Minibinder design against an S-layer homology domain-containing protein

The target is an S-layer homology domain-containing protein from uncultured Agathobaculum sp.

Target sequence, possibly a single domain: MTFKQVLSYFLTGAAVLSVTTTALAADIPADVRASVWYHPAVEYVLENGLMDTAGQDAFAPDDPVTRRQAADAICRGAKRRGQGQALPVTDAAQAVRLLPGAADGAITREELAVLLAWYDRLLRGGETAPIGRWDDADRELRSFTDYDAVSAWARDSITLCLADDLLHGNVDGSFGPQEPVTRAELAQVLYNVAHR

Starting binder sequence: NENIEFHIEILALLLQYNEGYVDEKFKKKVQKFLAKMVEYFEKGNFKKLKKEAKKFKKYLKKQKKVETIVTFPMIIILDRIIYEIEK

The two are predicted to dock like this:
């Protein structure tokens, strides 16, 4: 590649990037309307480098998130908020190994709960969770209409997420443990963790 | 299998990372669980490995004087080990 070709790519790429939405400019991609409930969360994750856009002028809020992508976003969040705390499994590639599914498969809500519970200390900036909310969270988990769909290995992680307000049940009284997680939902979770 | 071995190693690292947050009684109890789990894994006795992991999880959940920030990552790892044995 010649110097003129490299310079042309820089000028063309810089112009395209300067015209397209950037996280630093707080320009929210067009597919995230200002009236949607997750708009502040998308703004937060883009401005803080926790998630990336899905392309030119797109966030893709309804797209499913892979296990690798969710682990990457959560790890970025944990690194920004961790204050010298250390924990094994601090990169996204190792974090995916905490989950039973393939890295490029869609993460489920109960699998997301495992990642959130793992990084809870770092996501909280080193603060400890109050233990006294555990019994209430356990009762809430057991009251979900789809409790029987919760995997045995996820139950305690979901309980922690409920106790720590990292995740919530759905409006219809379900938890949706096997449902895929969307990019908008992941953004909202990361926003909620930072603003609680 | 390699996933089980990985998770046992992380479990040992978790104890090391948290040694400043726990007393010697808790540390020695956890070391006992780990030693038995390593022995059963090396012998290929996955039935006993599963039983020991479940005992370890029950012990952790009963610890009122140990912060959940210490015990819960261990619980996640134990749940993963149990899942790998049962699948």
């Amino acid at each position: 590649m010649t110097f003129k070709q490299v310079l042309s790519y820089f000028l063309t790429g810089a112009a395209v990037l300067s015209v397209t939405t950037t996280a630093l400019a707080a320009d929210i991609p067009a597919d995230v309307r200002a009236s949607v409930w997750y708009h502040p969360a998308v703004e937060y994750v883009l401005e803080n480098g926790l998630m990336d856009t899905a392309g030119q002028d797109a966030f893709a809020p309804d797209d499913p998130v892979t296990r690798r992508q969710a682990a990457d976003a959560i790890c970025r969040g944990a690194k920004r908020r961790g204050q010298g705390q250390a924990l094994p499994v601090t990169d996204a590639a190792q974090a995916v190994r905490l989950l039973p599914g393939a890295a490029d498969g869609a993460i489920t809500r109960e699998e997301l709960a495992v990642l959130l519970a793992w990084y809870d200390r770092l996501l909280r900036g080193g603060e400890t969770a109050p233990i006294g909310r555990w019994d209430d969270a356990d009762r809430e988990l057991r009251s979900f209409t789809d409790y029987d769909a919760v995997s045995a290995w996820a139950r305690d992680s979901i309980t922690l997420c409920l106790a720590d307000d990292l995740l919530h049940g759905n409006v219809d009284g379900s938890f949706g443990p096997q449902e895929p997680v969307t990019r908008a939902e992941l953004a909202q979770v990361l926003y909620n963790v930072a603003h609680r | 299998n390699e996933n089980i071995e990985f998770h046992i190693e992380i479990l040992a690292l978790l104890l090391q990372y948290n040694e400043g947050y726990v007393d010697e009684k808790f540390k020695k109890k956890v070391q006992k669980f780990l030693a038995k789990m390593v022995e059963y894994f090396e012998k290929g006795n996955f039935k006993k490995l599963k039983k020991e992991a479940k005992k370890f999880k029950k012990y952790l959940k009963k610890q009122k004087k140990v912060e959940t920030i210490v015990t819960f990552p261990m619980i996640i790892i134990l749940d993963r080990i149990i899942y790998e044995i049962e699948k």

Every structure and binding outcome here comes from computation, and nothing was measured.

The first variant carries I10->T in the binder's first helix, and computed binding goes up. I10 rests against target P88, V89 and W118, whereas the smaller threonine only grazes the latter two. Binder H7 now meets target L98, and binder F72 and P73 meet target R121, so less bulk here may let the helices settle more favorably. This variant becomes the current lead.

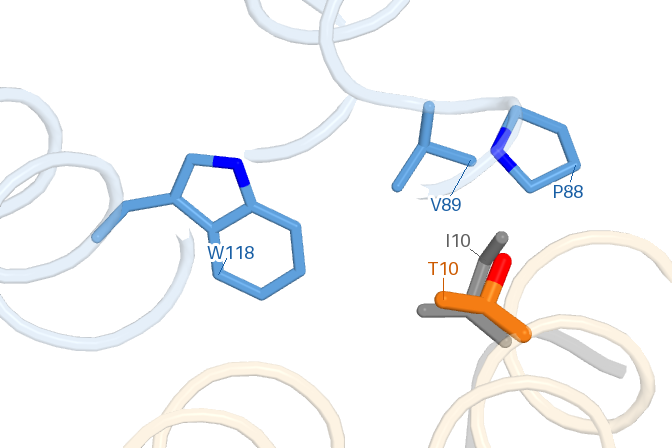
I10->T beside target P88, V89 and W118, with the old side chain in gray, the new one in orange and target residues in blue. Only one of the repeated predictions is pictured each time, with dashes for its possible hydrogen bonds; the description keeps to bonds found in a majority of the models.

With T10->L, the binder underperforms the current lead in silico. Leucine restores packing against target P88, V89 and W118, but target R121 loses both its hydrogen bond from binder T68 and its contact with binder F72. As with isoleucine, filling this spot seems to cost more elsewhere than it gains locally. T10 stays.

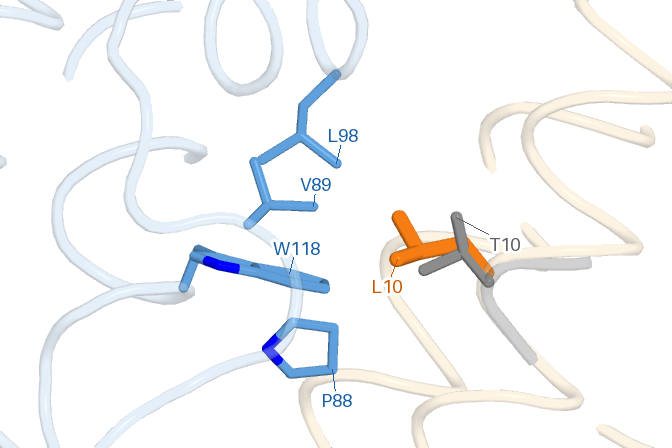
T10->L with target P88, V89, L98 and W118.

F72->Y, in the binder's fourth helix, is strongly disfavored by the calculation. Phenylalanine lies among target R121, W134, D156, S157 and L160. Tyrosine hydrogen-bonds to target S157 but leaves W134 and L160, and the binder shifts. The added hydroxyl probably keeps the ring from sitting against the nonpolar part of this pocket.

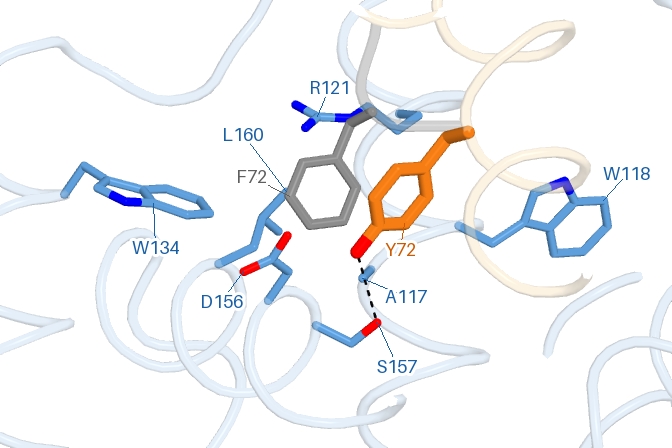
F72->Y among target R121, W134, D156, S157 and L160.

Computed binding goes down sharply with L13->R in the first helix. Leucine leans on target P88, while arginine finds no lasting partner and the binder docks differently. A long, charged side chain is likely a poor match for the nonpolar proline ring.

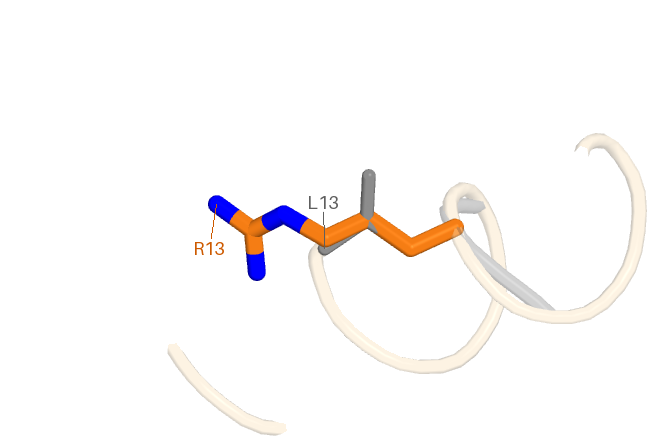
L13->R, with the old binder superimposed on the new pose.

For T68->E, near the start of the fourth helix, the predicted effect is strongly negative. Threonine hydrogen-bonds to target R121. Glutamate could in principle form a salt bridge there, yet it only brushes target R121, T128 and A129. The geometry of a short hydroxyl side chain appears to matter more than opposite charge.

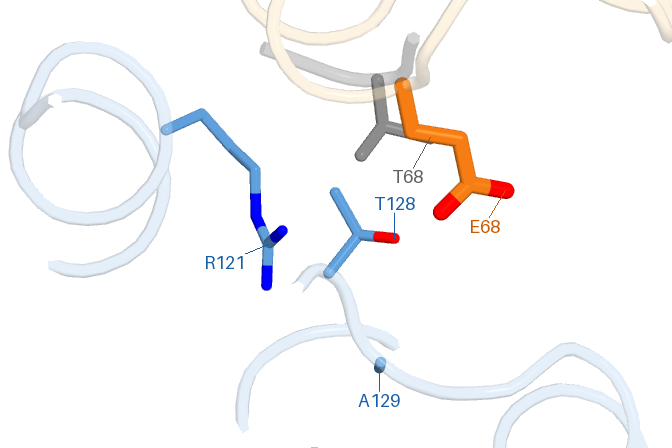
T68->E near target R121, T128 and A129.

The variant with F6->S in the first helix underperforms by a wide margin in silico. The phenyl ring covers target V89, Q94 and R97, whereas serine hydrogen-bonds to target R155 in a different binding arrangement. In this particular design, the ring may help hold the first helix in place.

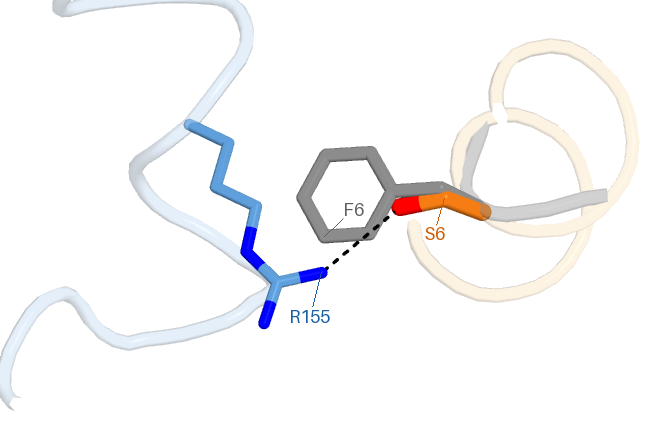
F6->S and target R155, with the old binder overlaid on the new pose.

Combining F6->V + I69->H + I76->E sends computed binding far down. The binder can no longer be placed reliably, so its new contacts are unknown. Binder I76 had rested on target A117 and W118, and a charge on that nonpolar surface is a plausible cause. The loss of the binder's F6 ring, or the histidine near target R121, could also contribute.

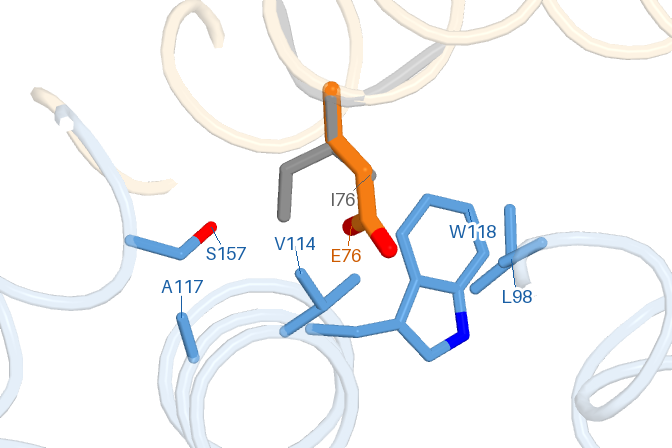
I76->E overlaid on the earlier design's pose, with target L98, V114, A117, W118 and S157.

The calculation heavily disfavors D79->A in the fourth helix. Aspartate lies against target W153, close to the like charge of target D156. Alanine removes that repulsion, yet the variant has no dependable docking position. It may be too short to support the tryptophan contact, though that alone hardly explains so large a drop.

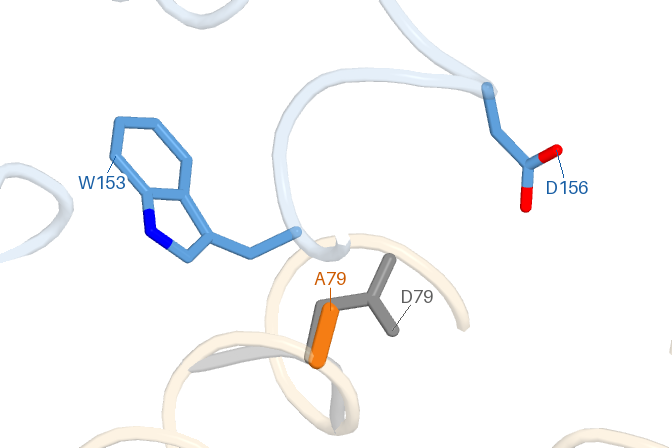
D79->A overlaid on the earlier design's pose, beside target W153 and D156.

N3->R, early in the first helix, has a large negative predicted effect. Asparagine hydrogen-bonds to target R97, and with arginine the binder's placement becomes uncertain. Replacing that hydrogen-bond partner with another positive charge probably introduces repulsion.

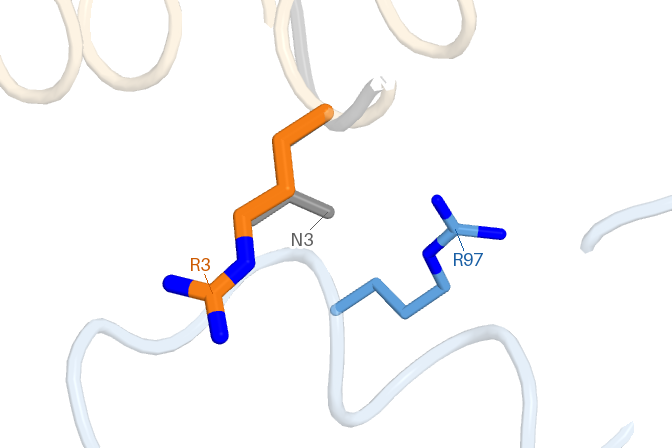
N3->R overlaid on the earlier design's pose, next to target R97.

I69->R in the fourth helix outperforms the current lead in silico. Isoleucine only skims target R121, while arginine reaches target R124 and lies along it. Binder E67 and T68 also gain hydrogen bonds to the backbone of target G126 and E127, respectively. Engaging this loop apparently outweighs the nearness of two positive charges. The current lead now carries I10->T + I69->R.

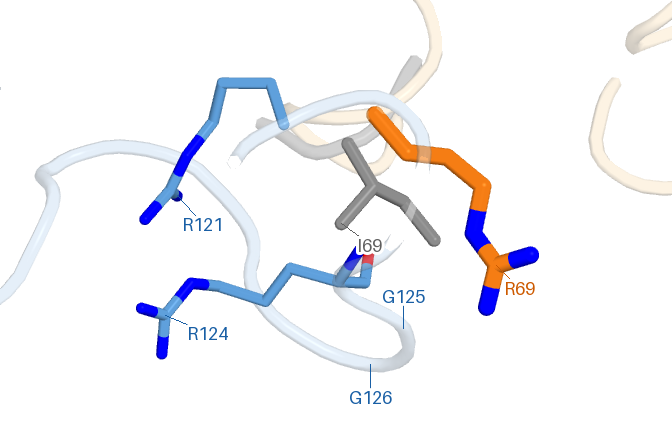
I69->R with target R121, R124, G125 and G126.

Y17->I in the first helix leaves computed binding about where it was. Tyrosine spans target L87, P88 and L122, and isoleucine keeps only P88. The ring's wider reach thus seems to add little, but without a gain the edit is not kept.

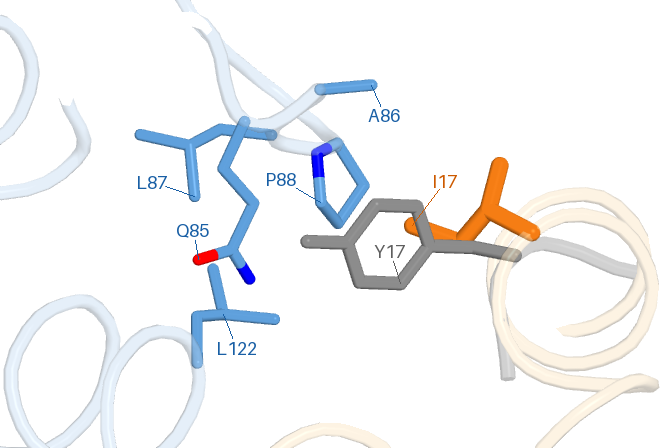
Y17->I near target A86, L87, P88 and L122.

Y17->M + K57->L + Q63->D is strongly disfavored by the calculation. Methionine still covers target L87 and P88, but binder position 57 loses its salt bridge to target D156, and position 63 its faint contact with target A129. Hydrogen bonds from binder E67 and T68 to target G126, E127 and R121 also disappear. These polar losses may together explain the drop, though no single edit can be blamed.

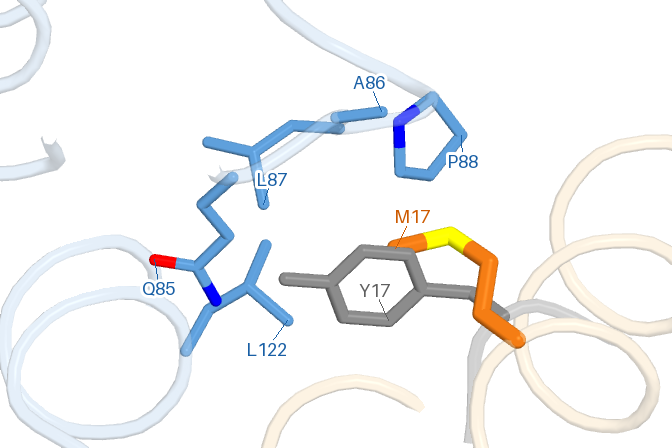
Y17->M beside target A86, L87, P88 and L122.

With Y17->V + F72->A + R80->L, computed binding goes down. Valine stays on target P88, but alanine retains only target L160 from the pocket that phenylalanine filled. Leucine keeps touching target L98 while giving up arginine's hydrogen bond to its backbone and the contacts with target L99 and P100. The emptied pocket is a likely cause, although this variant does not isolate it.

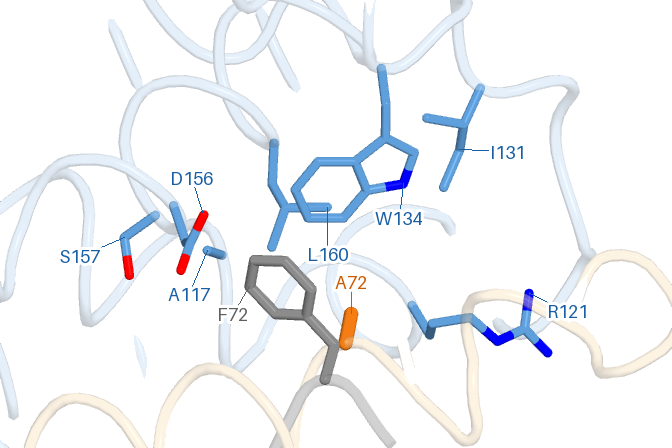
F72->A among target R121, I131, W134, D156, S157 and L160.

The predicted effect of E67->V, in the loop before the binder's fourth helix, is roughly neutral. Glutamate's hydrogen bond to the backbone of target G126 gives way to valine packing along target G126, E127 and T128. Binder R69 also gains a hydrogen bond to the backbone of target L122. The exchanges appear to cancel, and E67 stays.

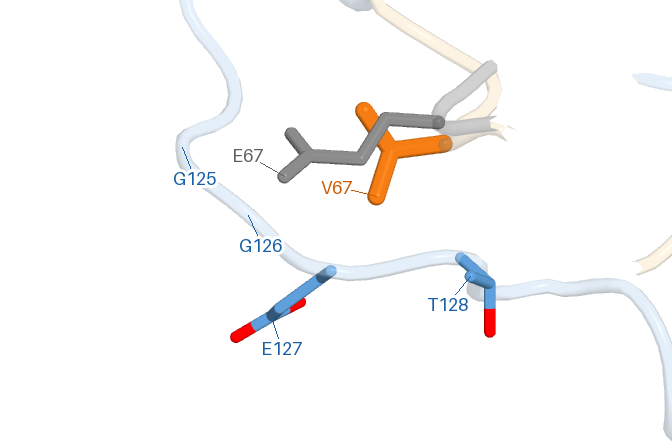
E67->V along target G125, G126, E127 and T128.

T68->F underperforms the current lead in silico. In that design, threonine hydrogen-bonds to target R121 and the E127 backbone while nestling against target T128, A129 and I131. Phenylalanine instead presses on target R121 and W134, and binder R69 leaves target R124. Aromatic packing seems unable to replace the polar anchor.

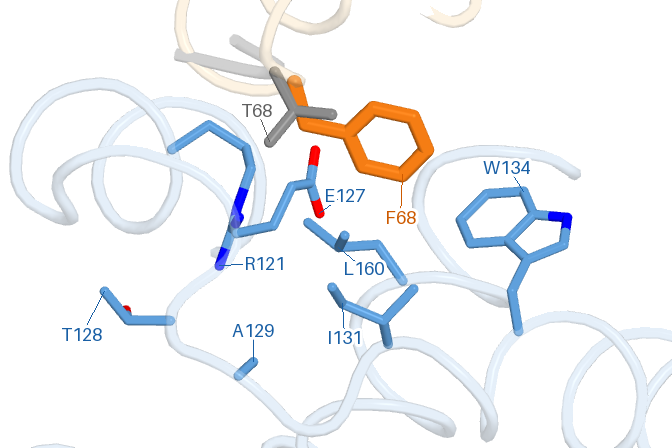
T68->F with target R121, E127, T128, I131 and W134.

The calculation has no clear preference when the edit is T68->S. Serine preserves the hydrogen bond to target R121, although threonine's contacts with the target loop are lost. Taken with glutamate and phenylalanine, this suggests that a small hydroxyl side chain facing the arginine is the important feature. The current lead keeps T68.

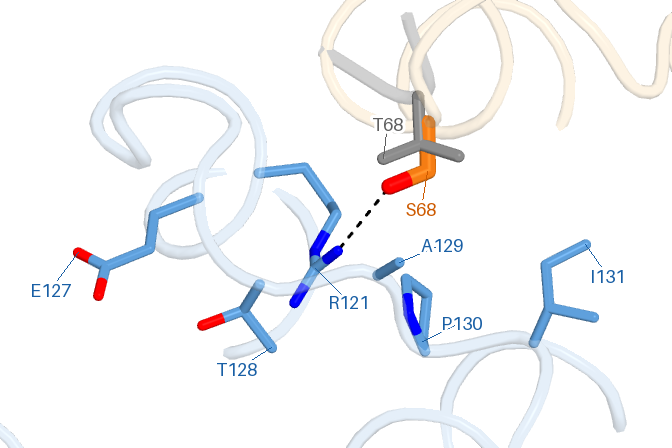
T68->S with target R121, E127, T128, A129 and I131.

For K61->R + D79->N + R80->L, the predicted effect is positive. In the binder's third helix, R61 maintains the salt bridge to target D156, while the one from binder K57 is lost. Binder N79 stays against target W153 and replaces a like-charge approach to target D156 with a hydrogen bond. Binder L80 gives up a hydrogen bond to the target backbone and sits against target L98 and W153. Better charge matching and nonpolar packing may both help, but their shares cannot be separated. All three edits enter the current lead.

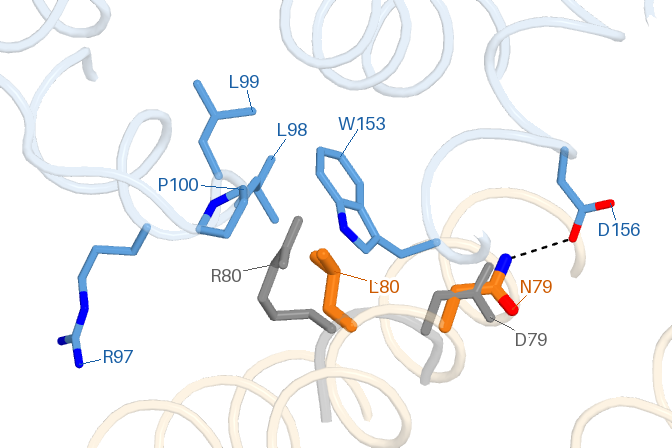
D79->N + R80->L near target L98, P100, W153 and D156.

Applied to this current lead, F6->S makes little difference to computed binding and is not adopted. Phenylalanine here touches only target R97, and serine has no persistent partner. The same edit was very costly earlier, so the ring's value appears to depend on context, perhaps because the edits kept since then hold the binder in place without it.

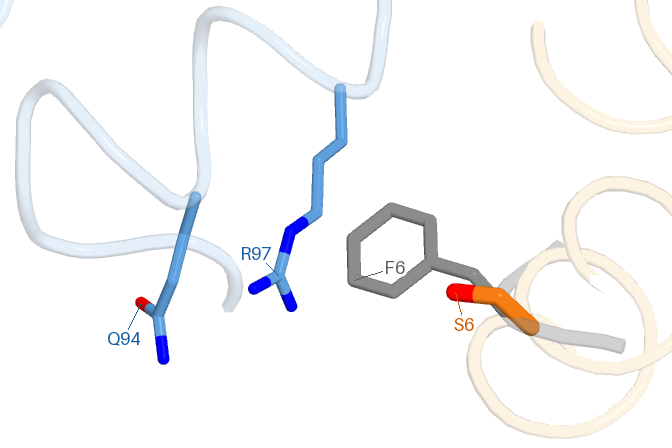
F6->S beside target Q94 and R97.

The best design overall carries I10->T + K61->R + I69->R + D79->N + R80->L. It far outperforms the starting binder in silico, and its interface is predicted with confidence.

Final binder sequence: NENIEFHIETLALLLQYNEGYVDEKFKKKVQKFLAKMVEYFEKGNFKKLKKEAKKFKKYLRKQKKVETRVTFPMIIILNLIIYEIEK

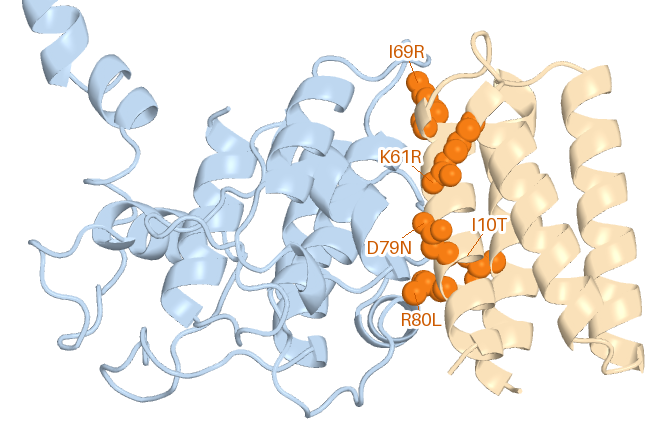
The whole final complex, with the target in pale blue, the binder in pale orange and side chains that differ from the start as orange spheres.

The predictions favor a binder whose fourth helix carries much of the interface. Binder position 72 does best with phenylalanine in the pocket lined by target W134 and L160, while binder P73, I76 and I77 present a nonpolar face to target W118. Binder position 68 calls for threonine or serine to hydrogen-bond with target R121, and arginine at binder position 69 is favored beside the target loop at R124. Around target W153 and D156, binder R61, N79 and L80 are favored as a set.

On the binder's first helix, the calculations prefer threonine to larger aliphatic residues at position 10, leucine to arginine at position 13 facing target P88, and asparagine to arginine at position 3 facing target R97. Binder positions 17 and 67 tolerate isoleucine and valine, respectively, while F6 is dispensable only in the more developed design. The predictions argue against tyrosine at binder position 72, glutamate or a bulky ring at 68, and alanine at 79. Less certainly, since these edits come only in combinations, they also argue against shrinking position 72 or placing a charge at 76.